# Designing a minibinder against ribosomal protein bS20, mutation by mutation

The target is bS20 from a Chloroflexota bacterium, a protein of the small ribosomal subunit.

Target sequence: MPSEKARRTSVKKAERNKATRSLAKSIVSRTRKAIASGDMEAANTANAEAASVLDKAVKKGSLHPNNAARRKSRLATQVSRLV

The site is a mostly helical surface with hydrophobic, polar and charged side chains. The starting binder has 94 residues and three helices, and makes most of its contacts through the first and third.

Starting binder: MDPMEKFFKRQLKAWDKDPSVSRRNKRDFRKAFRYYKRYKKAERKVRRLERKIERQGGRASRREERRLRRLRRRERRRQIRYLTQFLDVVEAII

All structures and effects here come from computation, not experiment. Each mutant is built on and compared with the template, meaning the best design so far.

## A14E and R78K

The predicted interaction with the target is essentially unaffected, so the template stays. Binder positions 14 (helix 1) and 78 (helix 3) make no steady target contact before or after, which probably explains the indifference.

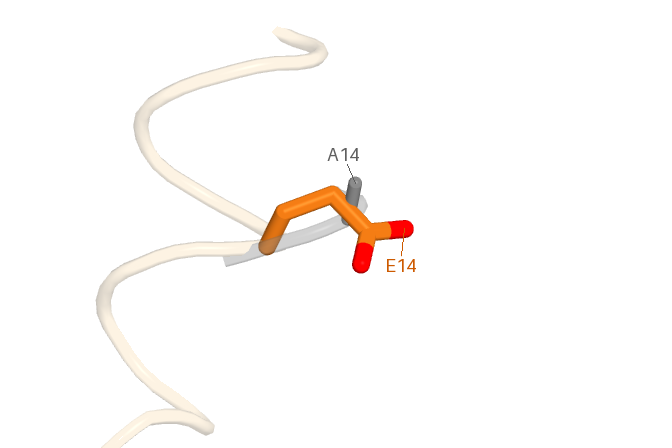
A14E, with no target residue near enough to draw; close-ups show the old side chain in gray, the new in orange and target residues in blue. Here and below, any dashes link polar atoms that lie close in one sampled model; the text follows the consensus of the predictions, so the two can differ.

## A14E, E75A and L83I

These mutations leave a much stronger predicted binder, which becomes the template. In helix 3, the binder's Ile83 sits against the target's Ile35 and Asn47, as leucine did, while position 75 stays out of contact and Glu14 only grazes the target's Val58.

The pose shifts, however. The binder's Phe7 trades the target's Val58 for Ala51, its Gln11 hydrogen-bonds to Asp55, and its Ile80 reaches Ile35. Isoleucine branches closer to the backbone than leucine and may seat the helix differently, though its contribution is not isolated.

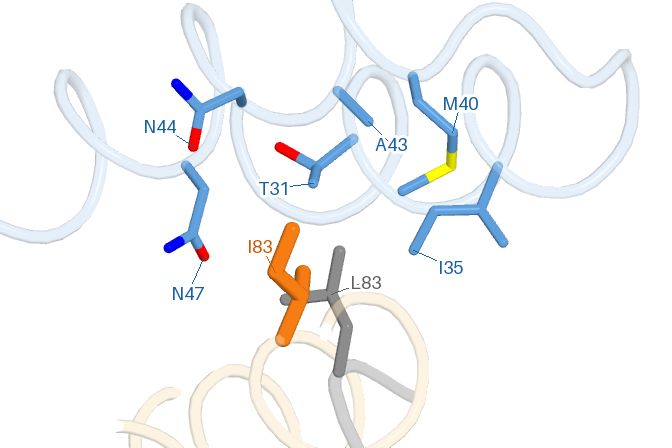
L83I among the target's Ile35, Met40, Ala43 and Asn47.

## N25Y, R76E and A92G

With these in place, predicted binding is much weaker than for the template, and no reliable pose emerges. The binder's Asn25 had hydrogen-bonded to the backbone of the target's Pro65, and its Arg76 lay against Met40. Tyrosine is much bulkier, glutamate reverses a charge, and Gly92 could loosen the end of helix 3. Any of these might be responsible.

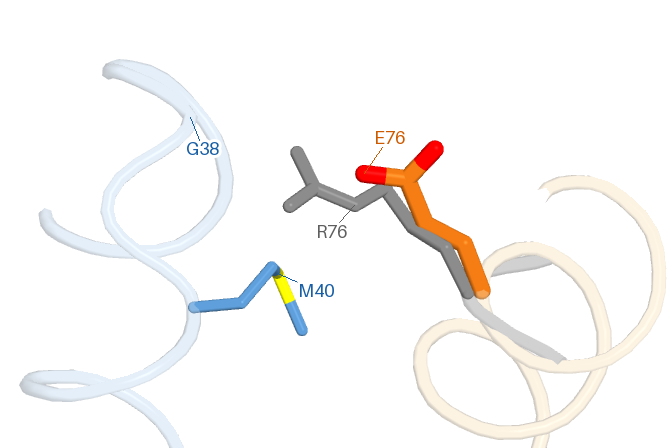
R76E laid onto the template's pose, near the target's Gly38 and Met40.

## F7G and I83R

The predicted interaction suffers badly, with no dependable pose. Glycine removes the binder ring that covered the target's Ala51, Leu54 and Asp55, while arginine brings a charge next to the target's hydrophobic Ile35. Both plausibly disrupt packing.

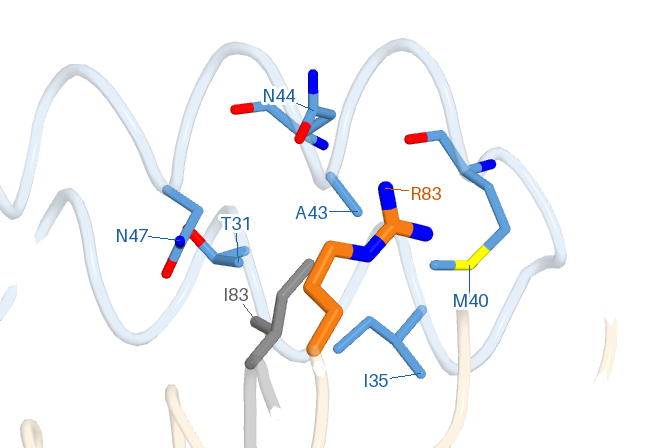
I83R laid onto the template's pose, near the target's Ile35 and Asn47.

## Q11I and I83L

This pair leaves a much weaker predicted binder. In helix 1, Ile11 gives up the hydrogen bond to the target's Asp55 and touches Val58. Leu83 keeps the target's Ile35 but exchanges Asn47 for Thr31, and the shifted pose costs the binder's Tyr82 its hydrogen bond to Asn47. This fits a preference for isoleucine at 83, although Q11I may contribute.

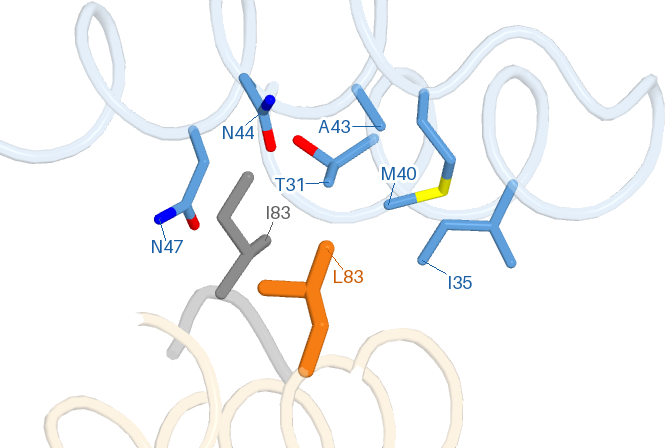
I83L beside the target's Thr31, Ile35 and Asn47.

## V21T and E91L

Binding is expected to be much weaker than for the template, and the pose is uncertain. The binder's Glu91, in helix 3, had rested on the target's Val28 and formed a salt bridge with Arg32, which leucine cannot do. Thr21 also makes a binder loop contact with the target's Pro65 more polar.

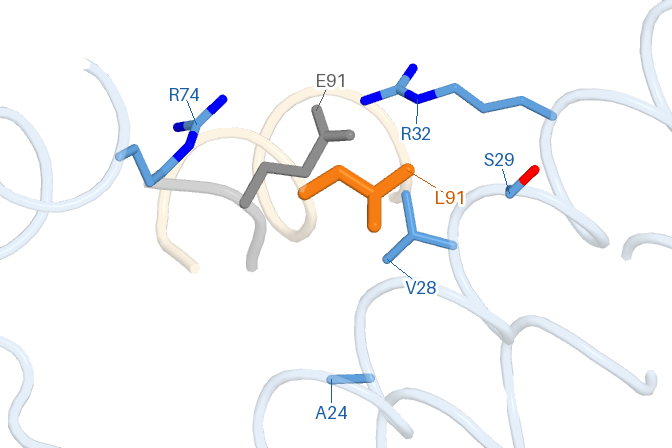
E91L laid onto the template's pose, near the target's Val28 and Arg32.

## I80L and E91Q

The modelled interaction suffers heavily, again without a trustworthy pose. Glutamine keeps glutamate's shape but lacks the charge that paired with the target's Arg32. Both replacements of the binder's Glu91 thus suggest that the charge matters, though Leu80 could also fit poorly where isoleucine met the target's Ile35 and Met40.

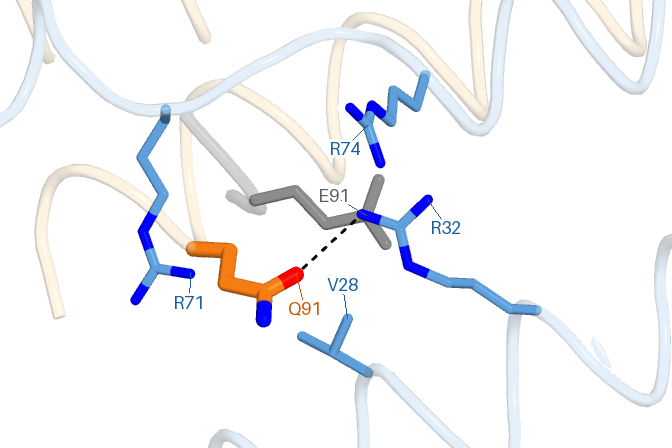
E91Q with the target's Val28 and Arg32.

## R76M and I94L

These leave a far weaker binder in the prediction, with a shifted pose. The binder's Met76 loses arginine's contact with the target's Met40. At the binder's C-terminus, Leu94 keeps the target's Ala24, Lys25 and Leu63 but loses Arg21 and a backbone hydrogen bond to Arg70. Both ends of the helix 3 contact strip seem to loosen.

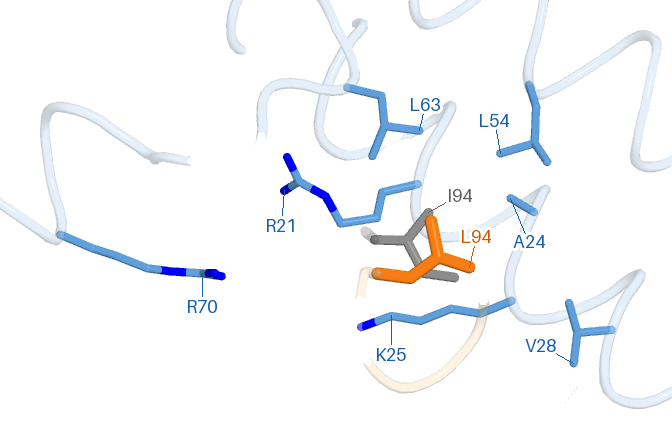
I94L near the target's Arg21, Ala24, Lys25, Leu63 and Arg70.

## Q11L and I93M

With these in place, predicted binding is stronger, and this mutant becomes the template. The binder's Ile93 had touched the target's Pro65. Met93 instead lies against Leu54 and Leu63, and its backbone hydrogen-bonds to that of His64. The binder's Val90 also gains the target's Leu54, and its Ile94 gains Val53.

Leu11 drops the hydrogen bond to the target's Asp55 and makes only light contacts, so that bond looks dispensable. Flexible methionine reaching a hydrophobic patch is the more tempting explanation, but the two mutations are not separated.

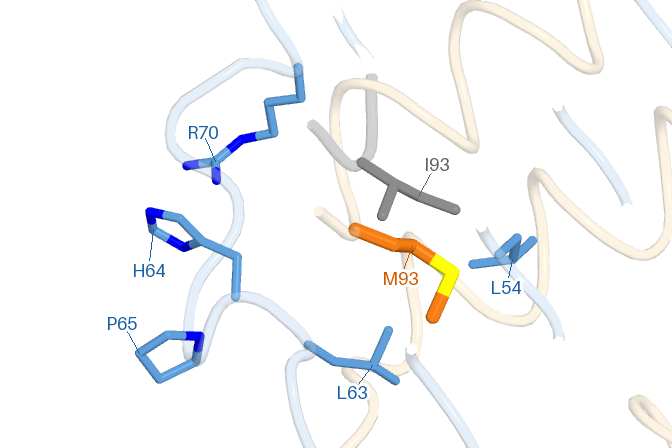
I93M with the target's Leu54, Leu63, His64 and Pro65.

## I80F and I83M

The predicted interaction suffers greatly. The binder's Phe80 keeps the target's Ile35 but loses Met40, while Met83 keeps isoleucine's partners and adds Asn44. Farther along, the binder's Val90 loses the target's Leu54. Longer side chains here may disturb how the rest of the helix sits.

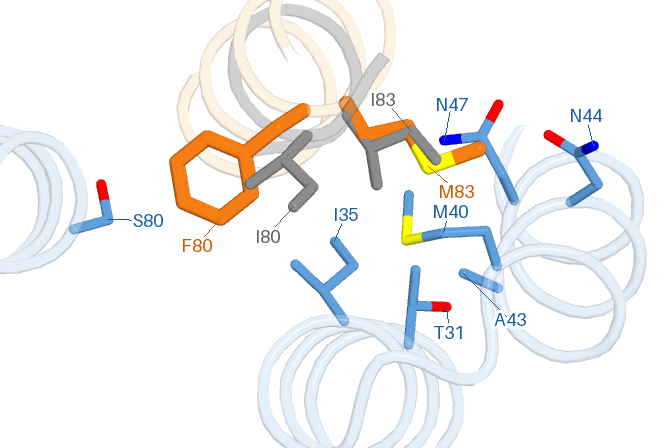
I80F and I83M near the target's Ile35, Met40, Asn44 and Asn47.

## Q56R and I83N

The result is a much weaker predicted binder. Binder position 56, in helix 2, stays out of contact, pointing suspicion at Asn83. It hydrogen-bonds to the target's Asn47 but loses Ala43 and puts a polar group against Ile35. The binder's Asp88 also loses its salt bridge to the target's Arg32. New hydrogen bonds apparently do not compensate.

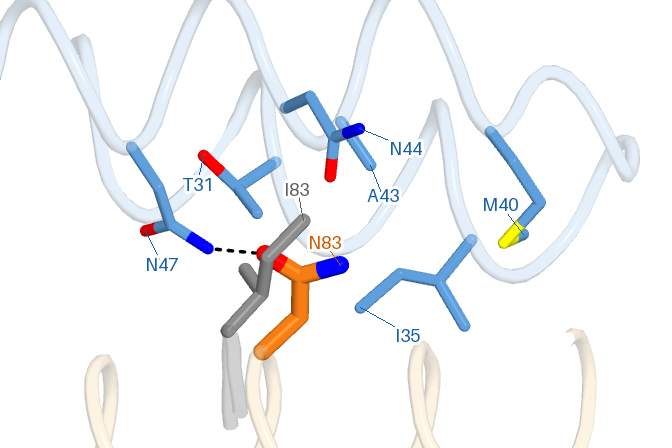
I83N near the target's Ile35, Ala43 and Asn47.

## R24K, F86Y and V90L

Computed binding is much weaker than for the template. In helix 3, the binder's Phe86 had covered the target's Ala50, Ala51 and Leu54. Tyr86 instead hydrogen-bonds to Asn47, and Leu90 only brushes Leu54 in the shifted pose. Binder position 24 makes no steady contact either way, so lost hydrophobic packing is the likely cost.

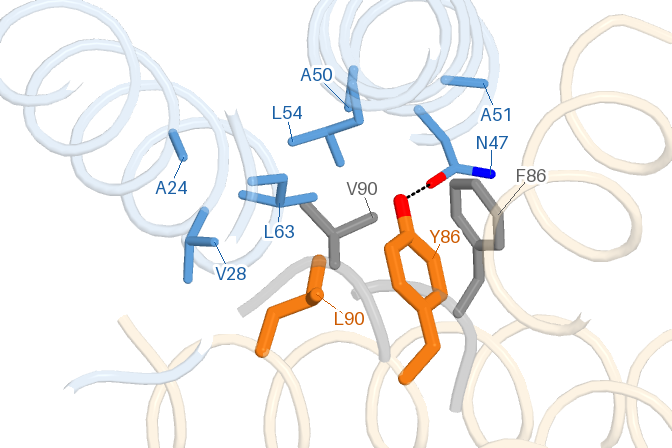
F86Y and V90L near the target's Asn47, Ala50, Ala51 and Leu54.

## Y82K and A92V

The modelled interaction suffers sharply. The binder's Lys82 loses tyrosine's hydrogen bond to the target's Asn47, while position 92 remains peripheral. The pose shifts, and the binder's Phe86 loses the target's Ala50. The lost bond may matter, as may valine's lower helix propensity.

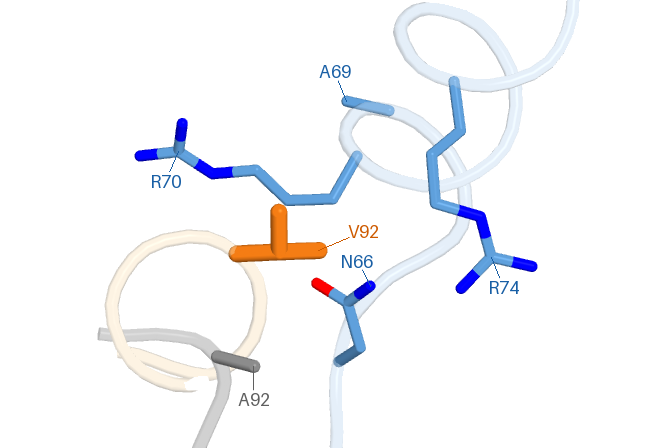
A92V near the target's Asn66, Ala69 and Arg70.

## F8Y, I83F and T84L

These leave a far weaker predicted binder with no reliable pose. The binder's Phe8 had no steady contact, and its Thr84 only skimmed the target's Ile35. A ring at 83 may be too large for the space by the target's Ile35, Ala43 and Asn47, especially with leucine next door.

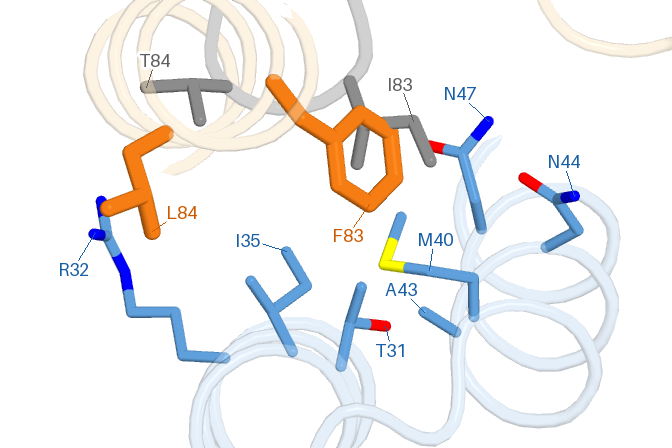
I83F and T84L near the target's Arg32, Ile35, Ala43 and Asn47.

## F86G and D88L

With these in place, expected binding is much weaker. The binder's Gly86 leaves the target's Ala50, Ala51 and Leu54 without their aromatic partner, and Leu88 cannot replace aspartate's salt bridge to the target's Arg32. The pose shifts, and either loss could explain the drop.

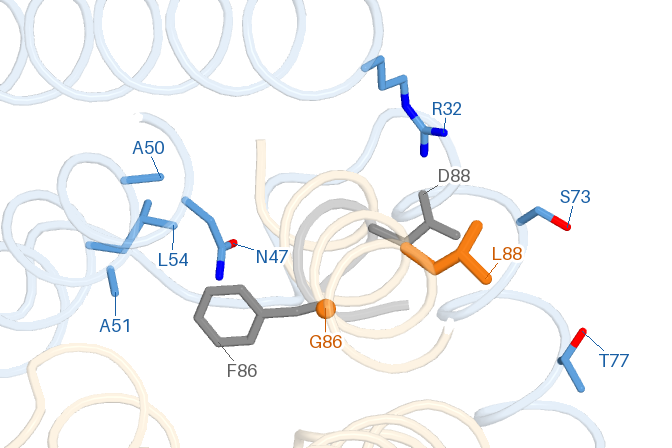
F86G and D88L near the target's Arg32, Ala50, Ala51 and Leu54.

## Y35F and M93Y

The predicted interaction is about the same, so the template stays. Binder position 35, in helix 2, remains out of contact. In a shifted pose, Tyr93 keeps the target's Leu54 and trades Leu63 and the His64 backbone bond for Val58. This patch seems to accept more than one large side chain.

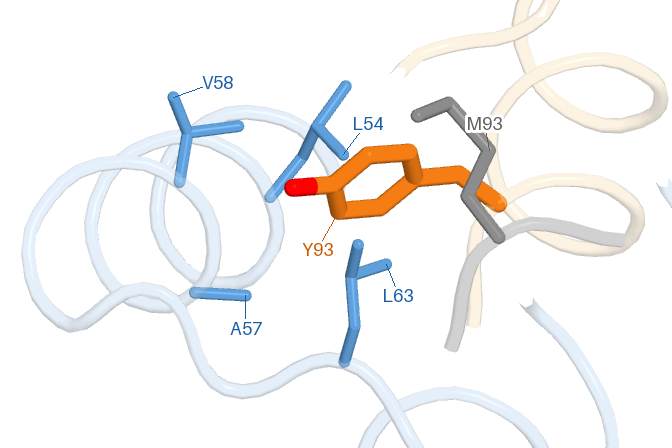
M93Y near the target's Leu54, Val58 and Leu63.

## W15F, K31R and I80V

These leave an equally good predicted binder, and the template is kept. The binder's Phe15 still meets the target's Val58, its Val80 still meets Ile35 and Met40, and binder position 31 makes no steady contact. Valine shares isoleucine's beta branch, which may be why it is tolerated.

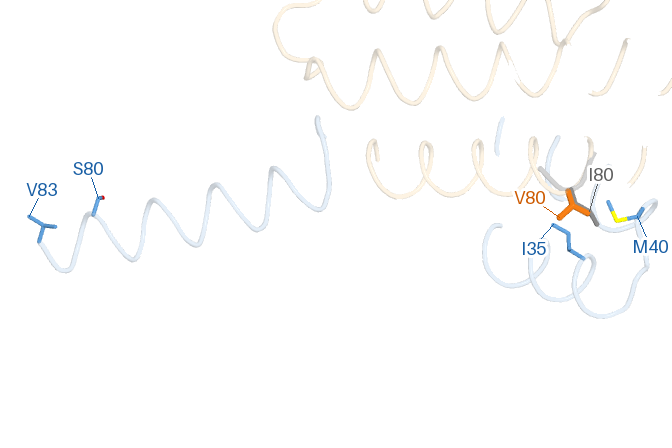
I80V beside the target's Ile35 and Met40.

## T84N, F86L and A92S

Predicted binding is much weaker than for the template. The binder's Asn84 gains a hydrogen bond to the target's Arg32, but Leu86 loses Ala51, and Ser92 makes no steady contact. As the pose shifts, the binder's Ile94 loses the target's Val53 and Leu54. Leucine may be too small to replace the ring.

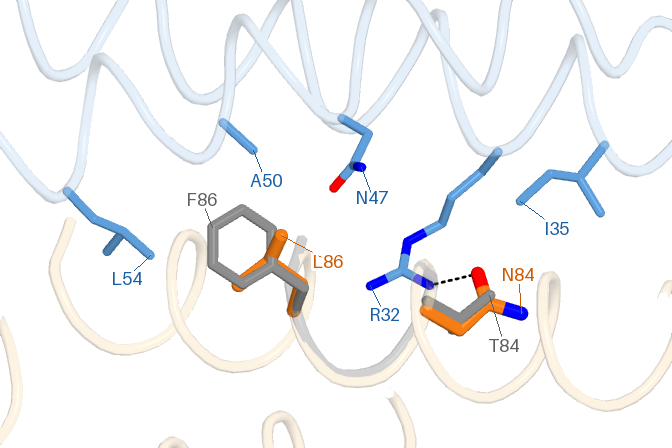
F86L and T84N with the old binder laid onto the new pose, near the target's Arg32, Ala50 and Leu54.

## The resulting design

The best design carries A14E, E75A and L83I, followed by Q11L and I93M. It is predicted to bind far better than the start, with a confidently modelled interface.

Final binder: MDPMEKFFKRLLKEWDKDPSVSRRNKRDFRKAFRYYKRYKKAERKVRRLERKIERQGGRASRREERRLRRLRRRARRRQIRYITQFLDVVEAMI

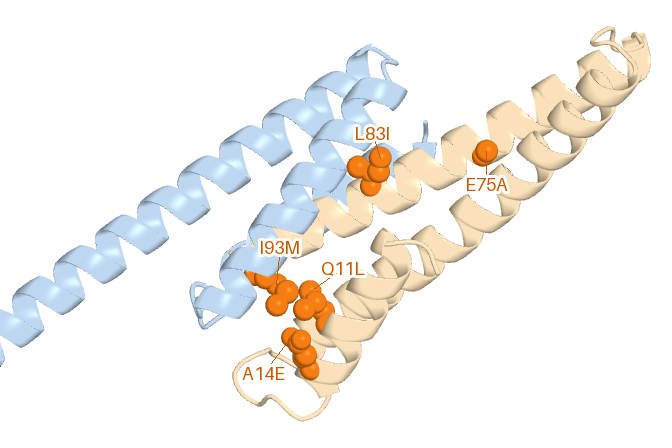
The final complex, with the target pale blue, the binder pale orange and side chains that differ from the start as orange spheres.

## What this target wants

The predictions favor a hydrophobic strip along binder helix 3, though every mutant combines changes, so single-position preferences are inferences. They favor Ile83 and isoleucine or valine at 80 against the target's Ile35 region. Around the target's Leu54, they favor Phe86, Val90, methionine or tyrosine at 93, and Ile94. The binder's Leu87, never varied, covers the target's Val28, Thr31 and Arg32.

Beside that strip, the favored designs keep the binder's Asp88 and Glu91 paired with the target's Arg32, Tyr82 with Asn47, and Arg76 with Met40. Helix 1 adds Phe7 against the target's Ala51, Arg10 against Asp55, and an aromatic at 15 against Val58.

The predictions argue against bulky or polar residues at binder position 83, shrinking the rings at 7 and 86, neutralizing the acids facing the target's Arg32, and trading hydrophobic fit for an extra hydrogen bond.